Reading an antibody interface on xanthine phosphoribosyltransferase

The target is xanthine phosphoribosyltransferase from Lebetimonas, possibly a single domain of it: MKFYSYEEMKIDLEKNQIPKPDAIVAIIRGGMTLAHHLAEIFNIKDVFTINASSYDKTTKLSTPKVWNIPNLNNYQNILVVDDISDSGDTFIEVMKKLKEKYPEKIFKSISIFYKPTSKYKPDYYFHETKEWIEFFWEKY

The starting binder is an antibody Fv, numbered sequentially along each chain: VH: QVQLVESGGGVVQPGRSLRLSCAASGFTIRSYPMHWVRQAPGKGLEWVAVIMRLRILKYYADSVKGRFTISRDNSKNTLYLQMNSLRAEDTAVYYCARENMQPFHKGSPFGIWGQGTMVTVSS VL: DIQMTQSPSTLSASVGDRVTITCRASQSADDNIAWYQQKPGKAPKLLIYKATNYASGVPLRFSGSGSGTEFTLTISSLQPDDFATYYCQQEFLLYTFGQGTKVEIK

In silico complex, binder last:
């Protein structure tokens, strides 16, 4: 188990160049903290959310359920944000649903961590990991 | 042409203050993490301080923490090091360096260095 | 913080020799290691970044390897221009230089 601190996040943001998007879509809940900080750094207010879950009540789904797809009609370059690409299933399904609804728009993805065993490699990530990650926002 | 030029070095007595400047040309200093690195005569490189590009975040080596302050003036495209309460062990050549913003997976090395300015702290 | 320990401190070698300099981190620095060359009276020059990548204009006889806590810089066939002091530097958790390795003519 590895702890990811707020200090580490500040340094990661400082040391990595991320192109400014027109809008940000946070995958809920894991993507909220990184998305907030990216919005402040980019000085943009067009921040949206999208929900995904591997469960419907207590039933494990074969693919994640995705709901609350935002209205992105006024935006062309969108950054989709989560905390980690672990299995990759969430990113795959979210990106699929967004591209199906908005085939003309450009979607890029970012997470803090990427597991090399994940089925989905984000366009941007700060670190690779093989360990379980505990994020600072989860411990308070 | 990308260039860093340090100035402000000299001979000072212990306990005094000195301010170093590093003038940047060919790039915007605001866009990169900027560093001071020092080297005592006949000794190795010692990282001293960084000022980050996005926020006013500053980090210091323990040996200078509380005595030195890194800053920048974006309108003059200039990096500064304010050195207070100077000691003999602060005697060194002081380099400014730019942390390169390589493509995302390529690291962030110190790719651009100035020629250095000598600071001598003696009675 | 991450301490960097280089070995050897000084190395005597002849032109054409294979030279290996090692750098050990006190804790994992992943592959976030750079190597610098410095000649007397000059500023350091970047050779290798991210453990294995060449900086612009660096001769292919230089190579870097390692990850985690153990890193090496190798010069496959030492040239007269390579007599200098070499520094490793971690950038994983803030910044720390090794103490340096001076490569001298034998």
């Amino acid at each position: 188990m590895k702890f990811y601190s707020y200090e580490e996040m500040k340094i990661d943001l400082e040391k990595n160049q991320i192109p400014k998007p027109d809008a940000i879509v946070a995958i809920i809940r894991g993507g909220m903290t990184l998305a907030h900080h990216l919005a402040e750094i980019f000085n943009i207010k067009d921040v949206f959310t999208i929900n995904a879950s591997s469960y419907d009540k207590t039933t494990k789904l074969s693919t994640p359920k995705v709901w609350n797809i935002p209205n992105l009609n006024n935006y062309q370059n969108i950054l989709v944000v989560d905390d980690i690409s672990d299995s990759g299933d969430t990113f795959i399904e979210v990106m699929k649903k967004l591209k199906e609804k908005y085939p003309e728009k450009i979607f890029k993805s970012i997470s803090i961590f990427y597991k090399p065993t994940s089925k989905y490699k984000p366009d941007y990530y700060f670190h690779e990991t093989k360990e379980w990650i505990e994020f600072f926002w989860e411990k308070y | 042409q990308v260039q860093l030029v340090e100035s402000g070095g000299g001979v000072v007595q212990p306990g005094r203050s000195l301010r170093l400047s590093c003038a940047a040309s060919g790039f915007t200093i605001r866009s990169y993490p900027m560093h001071w690195v020092r080297q005592a005569p006949g000794k190795g490189l010692e990282w001293v301080a960084v000022i980050m590009r996005l926020r006013i975040l500053k980090y210091y080596a323990d040996s200078v923490k509380g005595r030195f302050t890194i800053s920048r003036d974006n309108s003059k495209n200039t990096l500064y090091l304010q050195m207070n309460s100077l000691r003999a062990e602060d005697t060194a050549v002081y380099y400014c360096a730019r942390e390169n913003m390589q493509p995302f997976h390529k690291g962030s090395p110190f790719g651009i260095w100035g020629q250095g300015t000598m600071v001598t702290v003696s009675s | 913080d991450i301490q960097m320990t280089q070995s050897p401190s000084t190395l005597s070698a002849s032109v054409g020799d294979r030279v290996t300099i090692t750098c050990r981190a006190s804790q994992s620095a992943d592959d976030n290691i750079a190597w610098y060359q410095q000649k007397p009276g000059k500023a350091p020059k970047l050779l290798i970044y991210k453990a294995t990548n060449y900086a612009s204009g660096v001769p292919l006889r230089f190579s870097g390897s390692g990850s985690g806590t153990e890193f090496t810089l190798t010069i496959s066939s030492l040239q007269p221009d390579d007599f200098a002091t070499y520094y490793c530097q971690q950038e994983f958790l803030l910044y720390t230089f090794g103490q340096g390795t001076k490569v001298e003519i034998k």

All structures and effects described here come from computer modelling and may not reflect real binding.

The starting design sits against a target helix and two loops. Heavy CDR-H2 gathers around target E14, while heavy E99 and light E91 form salt bridges with target K15. In CDR-H3, heavy F104 and H105 rest against the loop carrying target Y125. Each variant is made from the best design so far and compared with it.

A colleague thinks the variant with heavy F104G and light A55Q binds more poorly than the starting design. Is that so?

Prediction: Yes, it binds more poorly. Heavy F104 lies against target N16, I18 and Y124 to F126, whereas glycine only grazes that area. Light 55 makes no lasting contact either way, so the lost ring is the likelier cause.

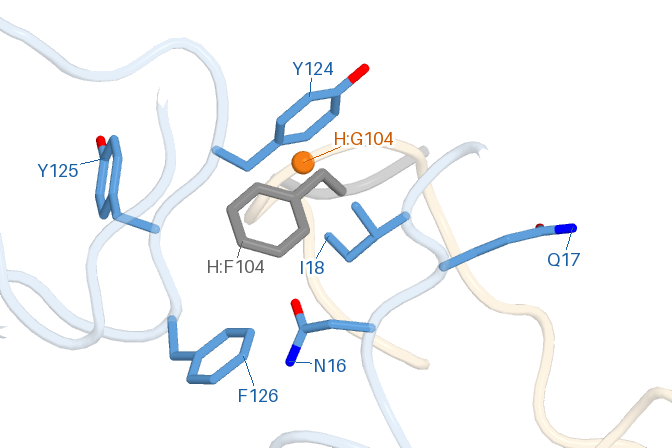
Heavy F104G near target N16, I18 and Y124 to F126, with the old side chain gray, the new one orange and target residues blue. These views use one predicted model apiece and draw its polar contacts as dashes; the text follows the consensus of the predictions, so the two can differ.

Does the variant with heavy R53D, L54K, Y59L and F104Y bind more tightly?

Prediction: No, binding is far weaker, and no reliable pose emerges. Heavy R53 and L54 hold target E14, and heavy Y59 hydrogen-bonds to target E7. Aspartate near E14 may be repelled, and leucine lacks tyrosine's hydroxyl, but the four effects cannot be separated.

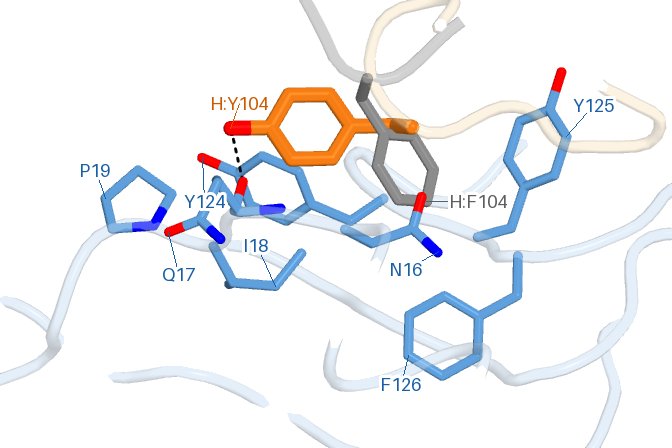
Heavy F104Y beside target N16 to P19 and Y124 to F126.

Suppose heavy M52N, L54K and H105F and light Y95W were present. Would the binder become poorer?

Prediction: Yes, much poorer, with its placement uncertain. Heavy M52 and L54 supply nonpolar contact around target E14, and L54 also reaches target L13 and I41. Polar replacements may suit this patch badly. The contacts of heavy H105 with target Y125 and light Y95 with target K15 are also at stake.

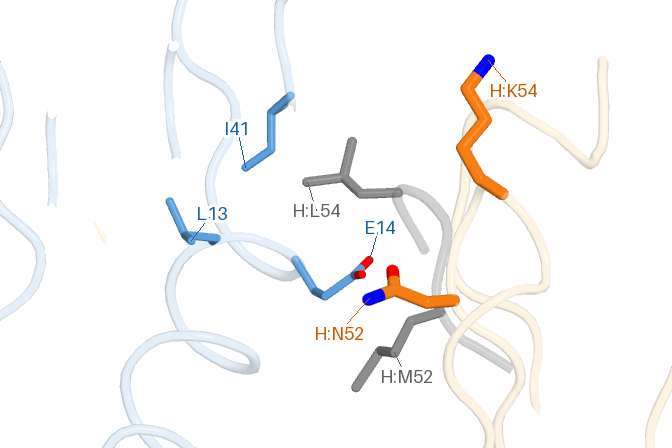
Heavy L54K and M52N, laid onto the earlier pose, near target L13, E14 and I41.

How does the variant with heavy L57Y, Y59D and F104S and light L94F compare?

Prediction: It binds far more weakly and has no dependable pose. Heavy Y59D replaces a hydrogen-bond partner of target E7 with a like charge, and F104S removes a ring from the target loops. The other substitutions add bulk beside the helix. Any of these could contribute.

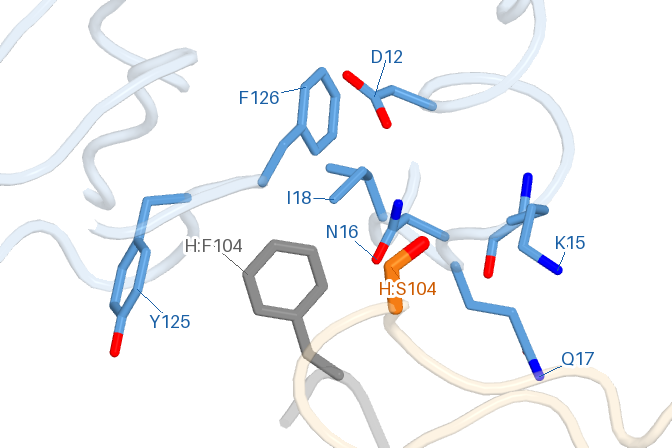
Heavy F104S, laid onto the earlier pose, near target N16, I18, Y125 and F126.

In brief, what is the expected effect of heavy R53F and L57W?

Prediction: Binding is greatly diminished, and the model cannot place the binder with confidence. Heavy R53 donates hydrogen bonds to the backbone of target E14 and N16, which a phenylalanine side chain cannot do. Tryptophan may also crowd the spot where heavy L57 meets target K10 and E14.

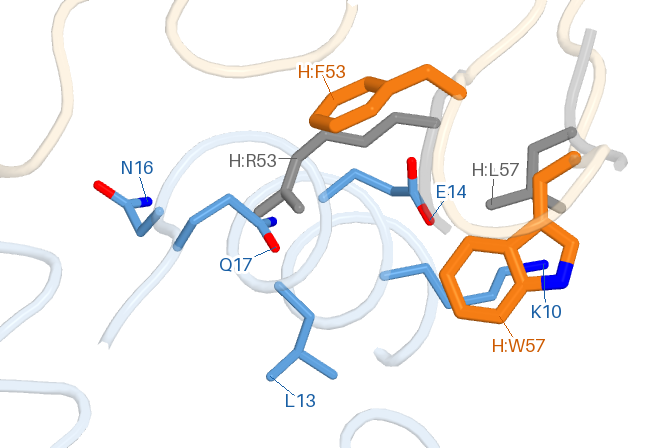
Heavy R53F and L57W near target K10, L13, E14, N16 and Q17.

Do heavy M101V, F104L and H105V with light Y95D make a weaker binder?

Prediction: Yes, a much weaker one, without a trustworthy pose. Three CDR-H3 side chains that lie against the target loops shrink together, and light Y95, which hydrogen-bonds to target K15, is replaced. Aspartate could in principle pair with that lysine, but any benefit is hidden.

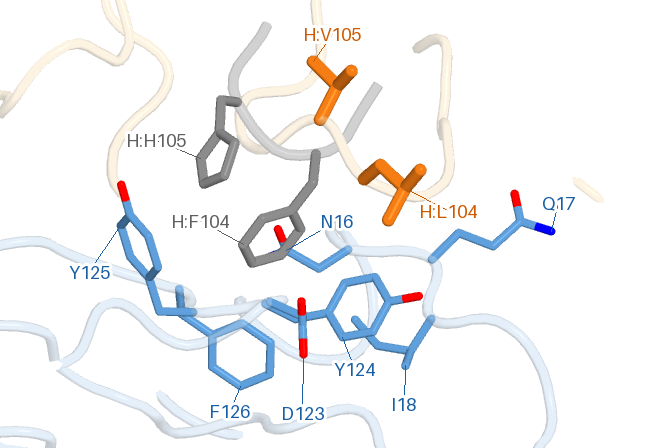
Heavy F104L and H105V near target N16 to I18 and D123 to F126.

A colleague expects heavy L54D with light E91I to weaken binding. Does the model agree?

Prediction: Yes, and the loss is large, leaving no settled pose. Aspartate puts a negative charge where leucine meets target L13, I41 and the acidic E14. Isoleucine cannot keep the salt bridge from light E91 to target K15. Either change might be responsible.

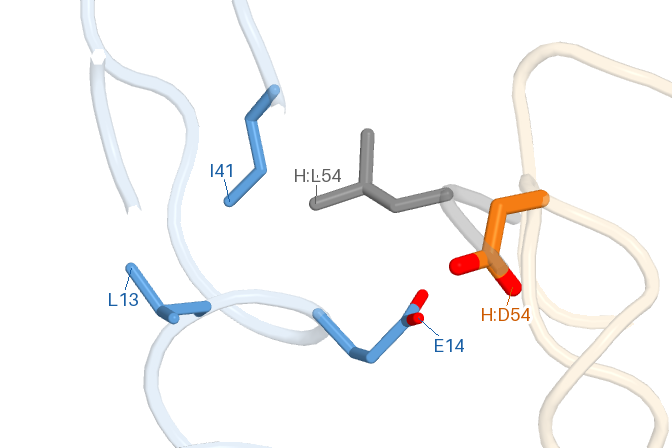
Heavy L54D, laid onto the earlier pose, near target L13, E14 and I41.

Is binding tighter with heavy R53L and E99G?

Prediction: No, it is far weaker, and the pose is unresolved. Leucine cannot copy arginine's hydrogen bonds to the target backbone, and glycine gives up a salt bridge with target K15. These polar links at the helix end probably matter, though neither is tested alone.

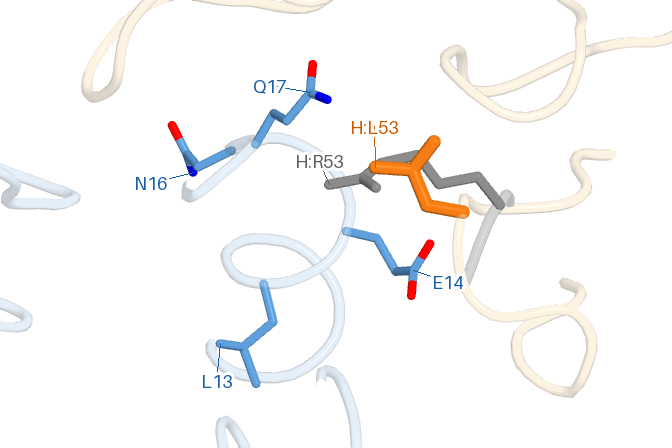
Heavy R53L near target L13, E14, N16 and Q17.

If heavy M101V and H105T were introduced, would binding suffer?

Prediction: Yes, it is poorer, and the placement is uncertain. Heavy M101 stretches along target K15 to Q17, a reach that short, branched valine may lack. Threonine also replaces the ring resting on target Y125, so the cause remains open.

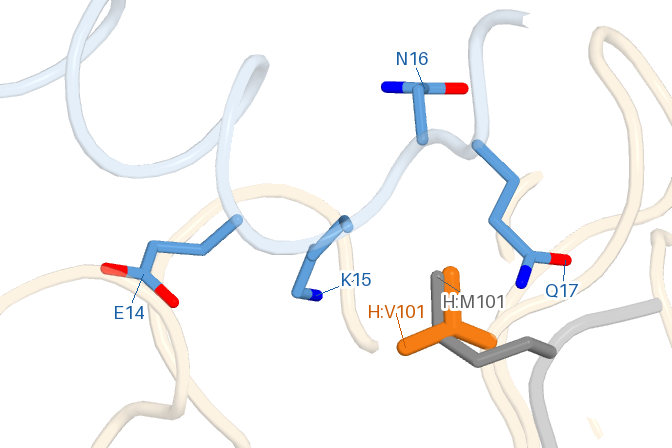
Heavy M101V near target E14 to Q17.

Describe how the variant with heavy H105T and K106A and light D30F and F92Y binds.

Prediction: It binds more tightly, and all four substitutions are carried forward. Light 30, previously without steady contact, now lies against target K2, F113, H127, T129 and I133. Light Y92 newly meets target E8 and H127, hydrogen-bonding to E8, and light S28 hydrogen-bonds to target E131. Neither new heavy residue holds a contact, and light E91 loses its salt bridge.

The added aromatic packing plausibly outweighs the losses, although no substitution is isolated. Since heavy H105T is tolerated here, M101V becomes the stronger suspect in the previous variant.

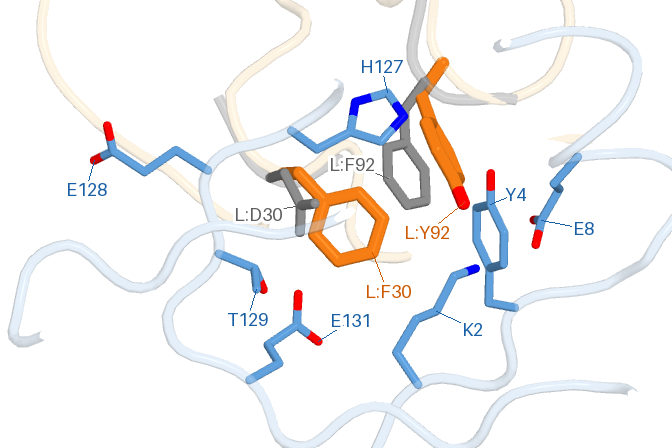
Light D30F and F92Y, with the old binder laid onto the new pose, near target K2, Y4, E8, H127 and T129.

What effect on binding is expected from heavy L57D and light Y92F?

Prediction: Binding is enhanced, and both are kept. Light 92, phenylalanine again, gives up its hydrogen bond but still rests on target E8 and H127 and adds Y4. Light N32 also gains contact with H127. The ring therefore seems more important than the hydroxyl. Heavy D57 trades packing on target E14 for a nearby like charge, which does not explain the gain.

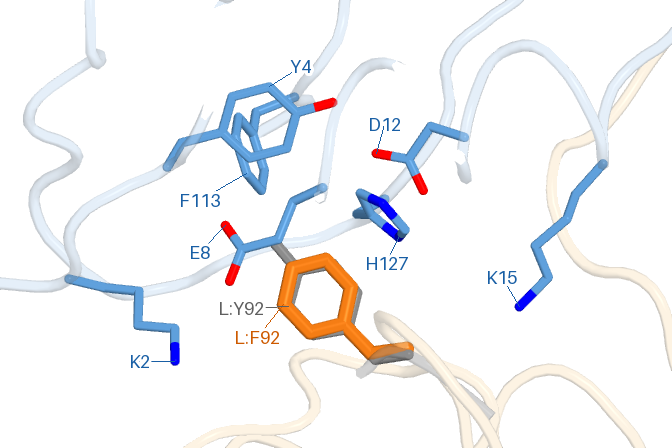
Light Y92F near target Y4, E8 and H127.

Might heavy P103N with light Y95R make this a weaker binder?

Prediction: Yes, far weaker, with no convincing pose. Light Y95 now leans on target K15, so arginine would bring two positive charges together. Heavy P103 only brushes target Q17 and Y124, but its rigidity may help shape CDR-H3.

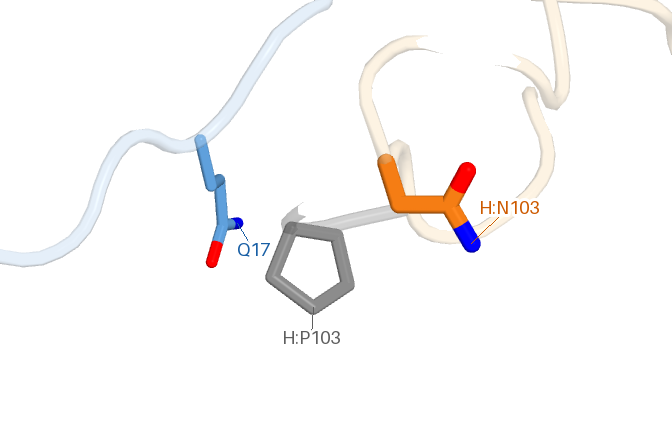
Heavy P103N near target Q17.

A colleague believes that heavy Y59F with light F30Y, D31N and Y95R binds more poorly. Is that true?

Prediction: Yes, much more poorly, and the pose is again in doubt. Heavy Y59F removes the hydroxyl bonded to target E7, while light F30Y adds one beside target F113 and I133. Light D31N should ease repulsion from target E128, but cannot be judged separately. Light Y95R recurs from the previous variant, making it a reasonable suspect.

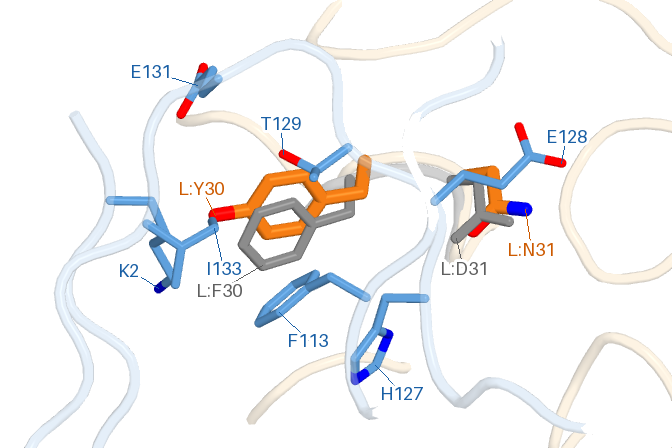
Light F30Y and D31N near target K2, F113, H127 to T129 and I133.

Does the variant with heavy F104N and light L93N bind more tightly than the best design so far?

Prediction: Yes, it does, and both are retained. Heavy N104 only skims target D123 to Y125, light N93 loses most of leucine's contact with target E8, and heavy R55 now sits near the like charge of target K10. These contacts do not explain the improvement. Heavy F104 had already retreated to touching only target Y124, which may make its ring more dispensable than at the start.

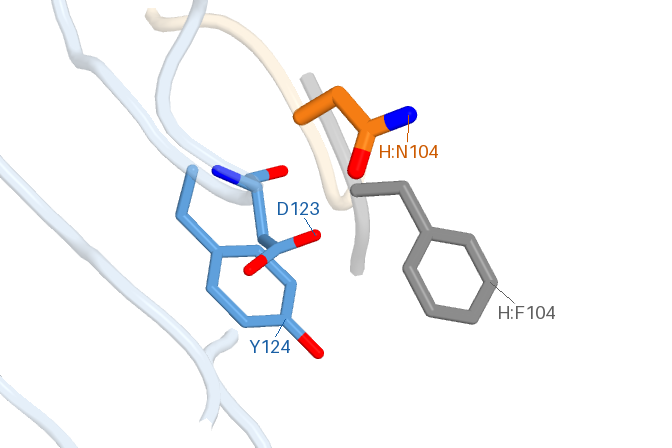
Heavy F104N near target D123 and Y124.

This variant is the best overall, with a confidently modelled interface and far better predicted binding than the start. It carries heavy L57D, F104N, H105T and K106A and light D30F and L93N.

Its sequence is: VH: QVQLVESGGGVVQPGRSLRLSCAASGFTIRSYPMHWVRQAPGKGLEWVAVIMRLRIDKYYADSVKGRFTISRDNSKNTLYLQMNSLRAEDTAVYYCARENMQPNTAGSPFGIWGQGTMVTVSS VL: DIQMTQSPSTLSASVGDRVTITCRASQSAFDNIAWYQQKPGKAPKLLIYKATNYASGVPLRFSGSGSGTEFTLTISSLQPDDFATYYCQQEFNLYTFGQGTKVEIK

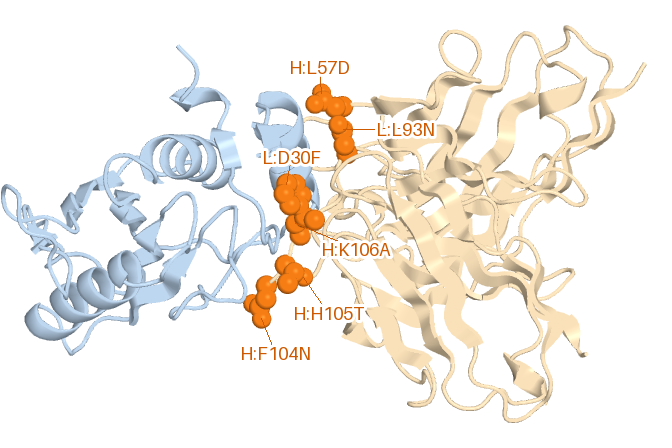
The whole final complex, with the target pale blue, the binder pale orange and side chains that differ from the start as orange spheres.

The predictions favor a binder that holds two regions of this target. Around the helix, they favor arginine at heavy 53 for the backbone of target E14 and N16, and an acid at heavy 99 for target K15. Heavy M52, L54, Y59 and M101 supply nonpolar or aromatic packing on target I11, E14, I41, K15 and Q17. On the neighboring strands and loop, they favor phenylalanine at light 30 against target K2, F113, T129 and I133, and at light 92 against target Y4, E8 and H127. Polar groups from light Q27, S28, D31, N32 and K50 add hydrogen bonds there. With that region engaged, heavy 104 to 106 can be small.

The predictions argue against charge at heavy 54, large rings at heavy 57, arginine at light 95, and replacing heavy R53 or shortening heavy M101. Each of these warnings is an inference from substitutions made in combination.